# Fitting a minibinder to a plant protein phosphatase

A protein surface made of strands and loops poses two chemical problems at once: its exposed backbone needs hydrogen-bond partners, and its oily side chains need shelter from water. Here a 74-residue minibinder faces such a surface on a serine/threonine-protein phosphatase from a flowering plant. All structures and binding outcomes below are computed predictions, not measurements.

Target: MGANSIPTDATIDLDEQISQLMQCKPLSEQQVRALCEKAKEILMDESNVQPVKSPVTICGDIHGQFHDLAELFLLIFSFLQCPDTNYLFMGDYVDRGYYSVETVTLLVALKMRYPQRITILRGNHESRQITQVYGFYDECLRKYGNANVWKIFTDLFDYFPLTALFFVLCWQYYLEPK

Starting binder: MVYETNAETLREYVKAAKRLLDLMLEEGIKEATLIAEDEDGNPVILNAKVRVSPSGRPYLVLIDEEGNPVTIVV

Predicted structure:
Amino acid sequence: MGANSIPTDATIDLDEQISQLMQCKPLSEQQVRALCEKAKEILMDESNVQPVKSPVTICGDIHGQFHDLAELFLLIFSFLQCPDTNYLFMGDYVDRGYYSVETVTLLVALKMRYPQRITILRGNHESRQITQVYGFYDECLRKYGNANVWKIFTDLFDYFPLTALFFVLCWQYYLEPK
Amino acid sequence: MVYETNAETLREYVKAAKRLLDLMLEEGIKEATLIAEDEDGNPVILNAKVRVSPSGRPYLVLIDEEGNPVTIVV
């Protein structure tokens, strides 16, 4: 057993996949399948109610839009280079935009890379029914030539947690400028 | 105090945060005291701050009385 063993193979592979996705280049169907099977294992082992630790950054709806994908990349860049924060993604990653495959694949890869810092909630668009109407199914067909990637992701969505423990506000507010 | 939440409830909070951010930007306010309510109707005092991302996109930071920040990217 020599020094040529690769003790960090999974970490190196994820970093390359994340870098590729940040260039808006989708992974192959085989890479997506491997990624999502490992993500399923992680999500199955996590608690049904995920605590979200402070400090936390809440990320709004993305819907596969390039503008939102670009802002997500900037957020992730800050995450990798600046003070630790946790991330809470509130669902609706797919549909309506043209980059849903790249968006949801990147989020899943980041969850696998930083499982303790990232919480990915299931929104109403992470469903087999909605995605067949609002764009994700058609995007998968267009980018991969078949529905396999769509099936892989929609199976994975069943394992996204529905809830997290987080500070909840009911908004009636009065603004007092400083 | 933390409560169990879901995507739909969080979306409503993000929408409210966007309305607050838009108001603060329109009025030129970078920092303000916010009085909100928790789930039981008790007042909660937050310090709201406008920050700017590296791309120039404004976002909101809500800081509770204990100094715990919640950043909201709308």
């Amino acid at each position: 057993m020599g020094a040529n063993s690769i003790p960090t193979d999974a970490t190196i592979d994820l970093d390359e996949q994340i870098s590729q996705l940040m260039q808006c280049k989708p992974l192959s169907e085989q890479q997506v399948r491997a990624l999502c099977e490992k993500a399923k294992e992680i999500l199955m082992d996590e608690s049904n109610v995920q605590p979200v630790k402070s400090p936390v950054t809440i990320c709004g709806d993305i819907h596969g839009q390039f503008h939102d994908l670009a802002e997500l990349f900037l957020l992730i860049f800050s995450f990798l280079q600046c003070p630790d924060t946790n991330y809470l993604f509130m669902g609706d990653y797919v549909d309506r935009g043209y980059y849903s495959v790249e968006t949801v694949t990147l989020l899943v890869a980041l969850k696998m890379r930083y499982p303790q810092r990232i919480t990915i909630l299931r929104g109403n668009h992470e469903s087999r029914q909605i995605t067949q109407v609002y764009g994700f199914y058609d995007e998968c067909l267009r980018k991969y030539g078949n529905a396999n990637v769509w099936k892989i992701f929609t199976d994975l969505f069943d394992y996204f947690p529905l809830t997290a423990l987080f500070f909840v506000l009911c908004w009636q507010y009065y603004l007092e400028p400083k | 105090m933390v409560y169990e939440t879901n995507a739909e409830t969080l979306r409503e909070y993000v929408k409210a945060a966007k309305r607050l951010l838009d108001l603060m930007l329109e009025e030129g306010i970078k920092e303000a005291t916010l009085i909100a309510e928790d789930e039981d109707g008790n007042p909660v005092i937050l310090n709201a701050k406008v920050r700017v991302s590296p791309s120039g996109r404004p976002y909101l930071v809500l800081i509770d009385e204990e100094g715990n920040p919640v950043t909201i990217v709308v």

Each step mutates the reference, the best design so far. Residues belong to the binder unless labelled as the target's.

## Step 1: Leu10→Met, Val44→Ala

This variant is predicted to bind about as tightly as the reference, which stays. On the helix, Met10 keeps leucine's contacts with target Leu88, Met90 and Phe166 and adds target Ile58. Ala44 lets go of target Phe167 and Leu169, so gain and loss may cancel.

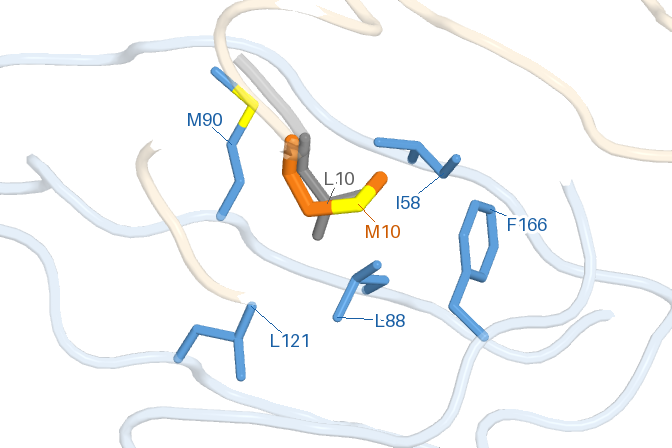
Leu10→Met among target Ile58, Leu88, Met90 and Phe166, with the old side chain gray, the new one orange and the target blue. Here and below, any dashes link polar atoms that lie close in one sampled model; the text goes by what most predictions agree on, which may be fewer bonds.

## Step 2: Thr71→Arg, Ile72→Ser

The Arg71/Ser72 variant is expected to bind far worse. Thr71, in the fifth strand, pairs its backbone with target Val56 and Ile58. Losing two strand-favoring, β-branched residues may undo that pairing, but the variant cannot be placed reliably enough to tell.

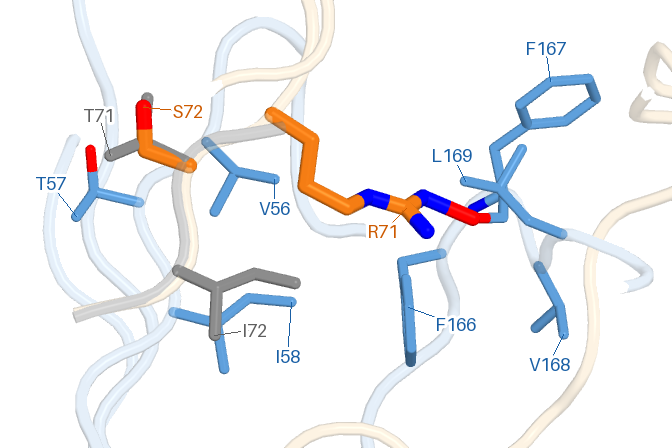
Thr71→Arg and Ile72→Ser with target Val56, Thr57 and Ile58.

## Step 3: Val2→Met

Val2→Met gives a far better predicted binder and becomes the reference. From its loop, valine reaches only target Phe166, whereas methionine also meets target Pro51, Val52 and Leu165. The longer, flexible chain probably buries more of this nonpolar patch.

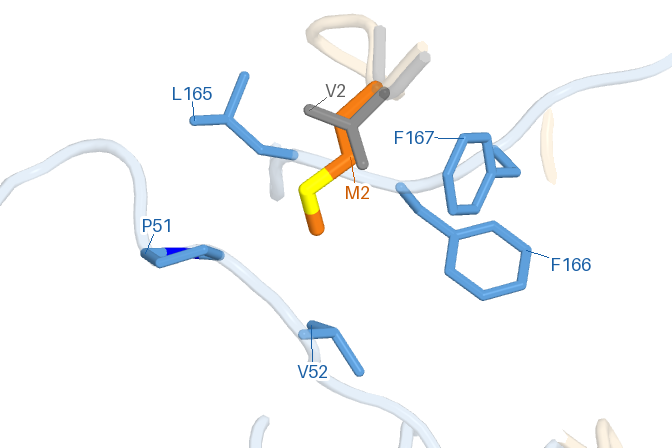
Val2→Met with target Pro51, Val52, Leu165 and Phe166.

## Step 4: Met1→Gly, Tyr13→Arg

This pair is modelled as binding far less tightly than the reference. On the helix, Tyr13 lies against target Ile58, Phe166, Leu169 and Trp171, while arginine contacts only target Cys170 and Trp171. Position 1 merely grazes the target either way, so a charge replacing a ring in oily surroundings is the likelier cause.

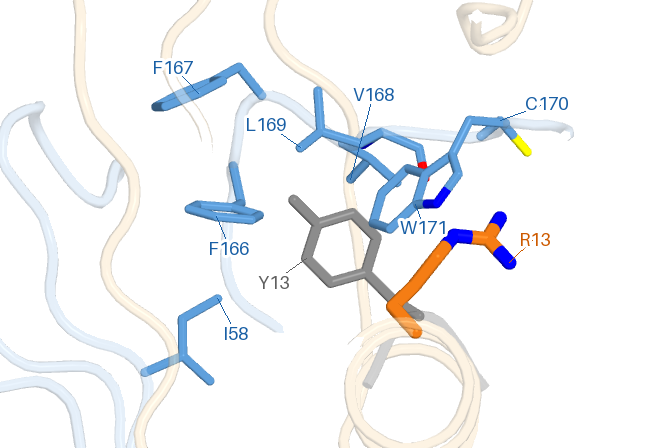
Tyr13→Arg with target Ile58, Phe166, Leu169, Cys170 and Trp171.

## Step 5: Ala32→Lys, Val44→Phe, Leu46→Arg

The triple variant is expected to bind about equally, so the reference stands. Lys32 trades packing on target Leu175 for a salt bridge to target Glu176. Phe44 still rests on target Leu169, but Arg46 largely leaves it, perhaps offsetting the new bridge.

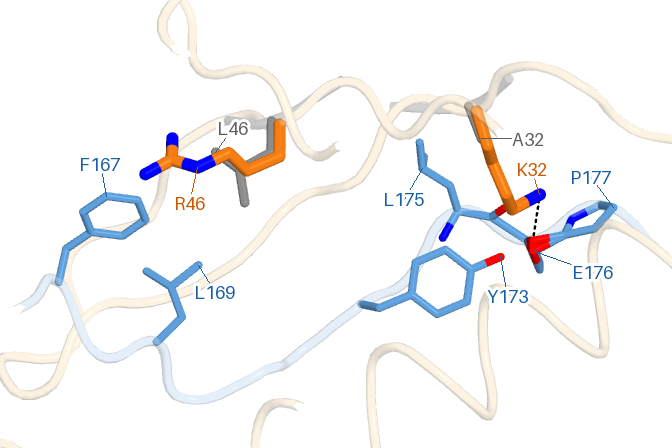
Ala32→Lys and Leu46→Arg with target Leu169, Leu175 and Glu176.

## Step 6: Met1→Gly, Thr5→Val, Pro69→Gln

These mutations make a better predicted binder, and all three carry forward. Val5 keeps its backbone bond to target Ala164 while its packing moves from target Val168 to Phe166. Gln69 gains a backbone bond to target Val56, plausibly because removing proline frees the strand to pair. Gly1 stays peripheral, and no mutation can claim the credit alone.

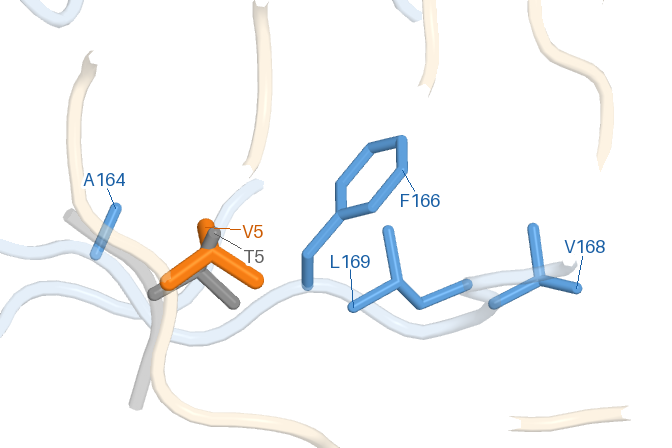
Thr5→Val with target Ala164, Phe166, Val168 and Leu169.

## Step 7: Leu10→Tyr, Glu12→Leu, Tyr59→Gln

This variant is predicted to bind far less tightly than the reference. Tyr10 adds contacts with target Ile58 and Leu121, but its bulk and hydroxyl may suit this oily pocket less than leucine or methionine does. Leu12 also loses glutamate's contact with target Trp171, while position 59 remains marginal.

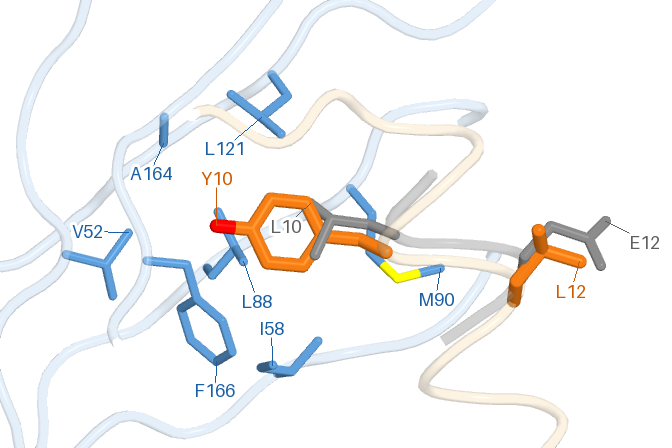
Leu10→Tyr and Glu12→Leu with target Ile58, Leu88, Met90 and Leu121.

## Step 8: Thr71→Glu

The Thr71→Glu variant is expected to bind far worse. Glutamate keeps the local backbone pairing and even hydrogen-bonds to target Thr57, yet Val73 loses its backbone bond to target Gly60, and Ser55 its bond to target Glu71. A charged residue without β-branching may support this strand poorly.

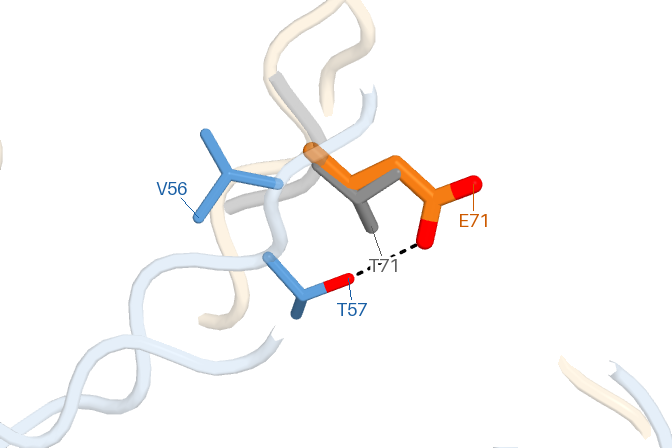
Thr71→Glu with target Val56 and Thr57.

## Step 9: Tyr3→Phe, Ala32→Leu, Thr71→Phe

Together these give a far worse predicted binder. Phe3 keeps its backbone bond to target Phe166, and Leu32 reaches target Tyr173. Phe71, however, gives up pairing with target Val56 and Ile58 and leans toward target Phe166, Phe167 and Val168. The lost pairing probably outweighs the added packing.

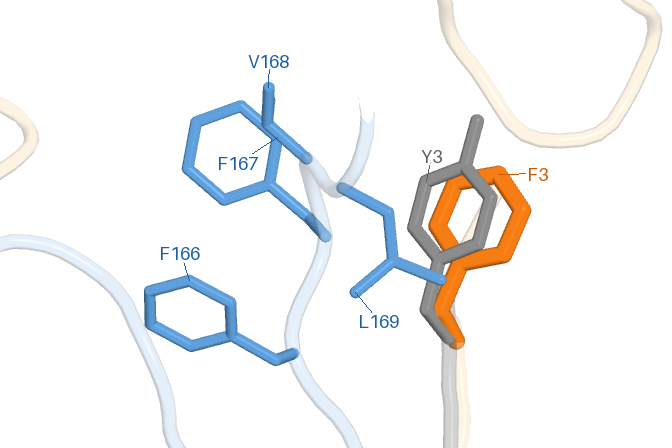
Tyr3→Phe with target Phe166, Phe167, Val168 and Leu169.

## Step 10: Tyr13→Trp, Ala32→Leu

This variant is computed to bind less tightly than the reference. Trp13 gains target Trp171 but loses target Ile58 and Cys170, and Leu32 finds no lasting partner. The larger ring may fit this site less well than tyrosine.

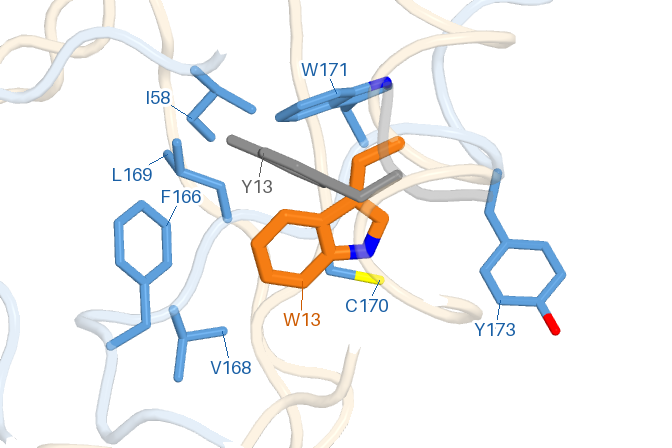
Tyr13→Trp with target Ile58, Phe166, Cys170 and Trp171.

## Step 11: Arg11→Lys

The Arg11→Lys variant is expected to bind about equally, and the reference keeps arginine. Both residues reach from the helix to touch target Met90 and form a salt bridge with target Asp92. Arginine's extra hydrogen bond to the target backbone appears dispensable.

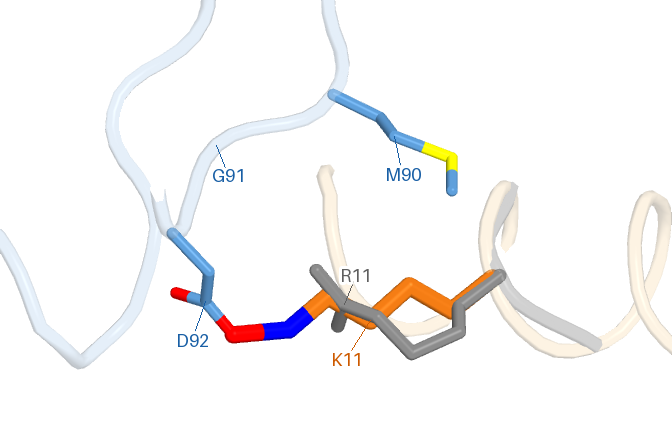
Arg11→Lys with target Met90, Gly91 and Asp92.

## Step 12: Leu20→Val, Asp38→Ile, Val70→Trp

The three mutations yield a worse predicted binder. Val20 still touches target Tyr173, and Ile38 gains target Leu169 and Cys170. Val70 spans two target segments, but Trp70 abandons target Val56 and Ile58 and holds only the segment around target Phe166, which may explain the drop.

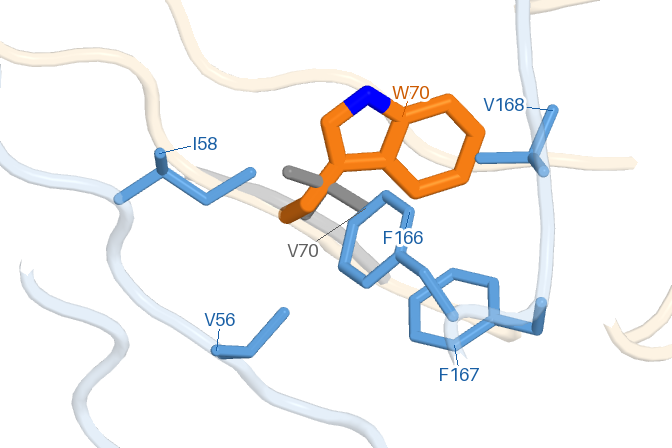
Val70→Trp with target Val56, Ile58, Phe166 and Phe167.

## Step 13: Asn6→Trp

The Asn6→Trp variant is predicted to bind far less tightly than the reference. Asn6, in a loop, only brushes target Leu121, Leu162 and Thr163. Tryptophan instead meets target Cys170 as the binder shifts and Met2 leaves its patch. Presumably the original arrangement has no room for the ring.

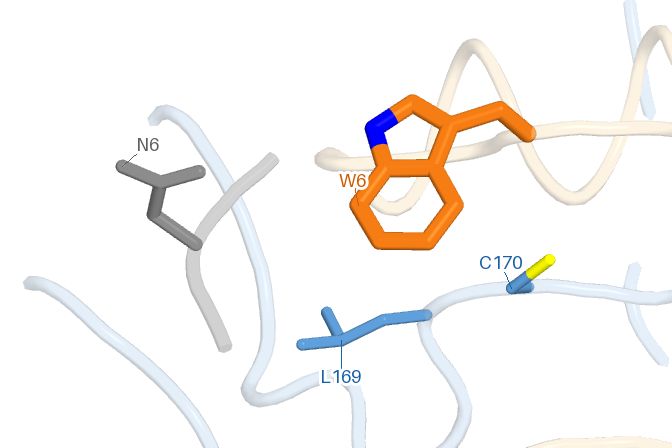
Asn6→Trp with target Leu169 and Cys170, the old binder overlaid on the new pose.

## Step 14: Glu4→Asp, Val5→Arg

The Asp4/Arg5 variant is expected to bind far worse. In the first strand, Glu4 touches target Val49 and hydrogen-bonds to target Thr163, while Val5 pairs with target Ala164. Neither replacement holds a contact, and the binder moves, dislodging Met2. Shortening one side chain and charging the other may unseat the strand.

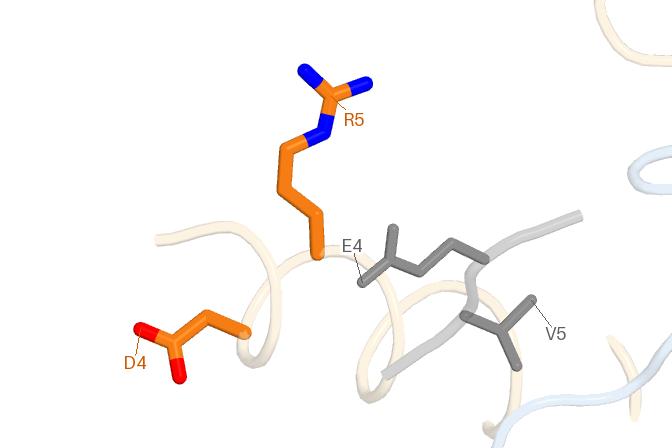
Glu4→Asp and Val5→Arg, the old binder overlaid on the new pose, with no target residue near enough to draw.

## Step 15: Leu34→Val, Thr71→Ile

This pair makes a better predicted binder and becomes the reference. Val34 keeps target Leu175 but loses target Tyr173. Ile71 preserves threonine's backbone pairing and its contact with target Thr57, while Tyr59 gains target Phe79. Unlike arginine, glutamate and phenylalanine, isoleucine shares threonine's β-branching, which may suit the strand, though neither mutation is tested alone.

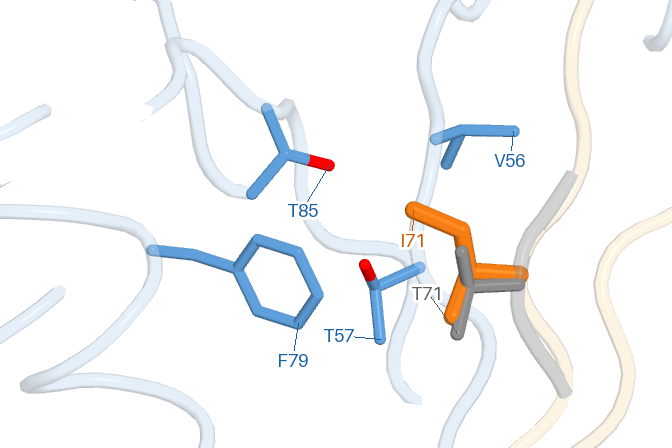
Thr71→Ile with target Val56, Thr57, Phe79 and Thr85.

## What this target wants

The best design carries Met1→Gly, Val2→Met, Thr5→Val, Leu34→Val, Pro69→Gln and Thr71→Ile. It is predicted to bind far better than the start, with a confidently modelled interface.

Final binder: GMYEVNAETLREYVKAAKRLLDLMLEEGIKEATVIAEDEDGNPVILNAKVRVSPSGRPYLVLIDEEGNQVIIVV

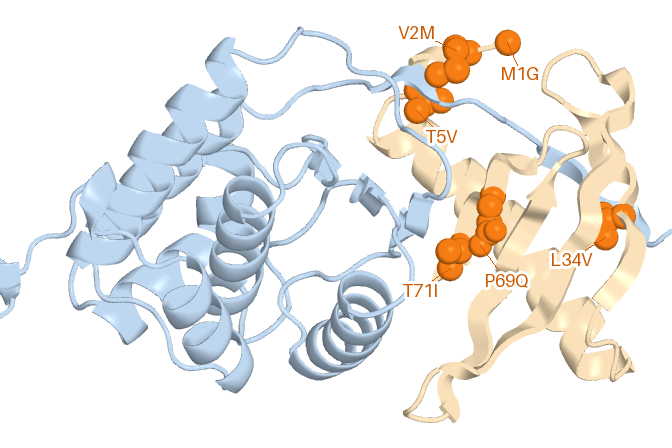
The final complex, with the target pale blue, the binder pale orange and side chains that differ from the start as orange spheres.

The predictions favor strand pairing backed by well-fitted hydrophobic side chains. Binder positions 3 and 5 pair with target Phe166 and Ala164, positions 69, 71 and 73 with target Val56, Ile58 and Gly60, and the second strand with the target's tail. The clearest single gain is a long, flexible methionine at 2. The models also favor valine at 5 and 70, a β-branched residue at 71, leucine or methionine at 10 and tyrosine at 13, with either arginine or lysine at 11.

They disfavor tryptophan at 6 and glutamate at 71. Less certainly, since these mutations come in combinations, they argue against arginine at 5, 13 or 71 and against bulkier rings at 10, 13, 70 or 71.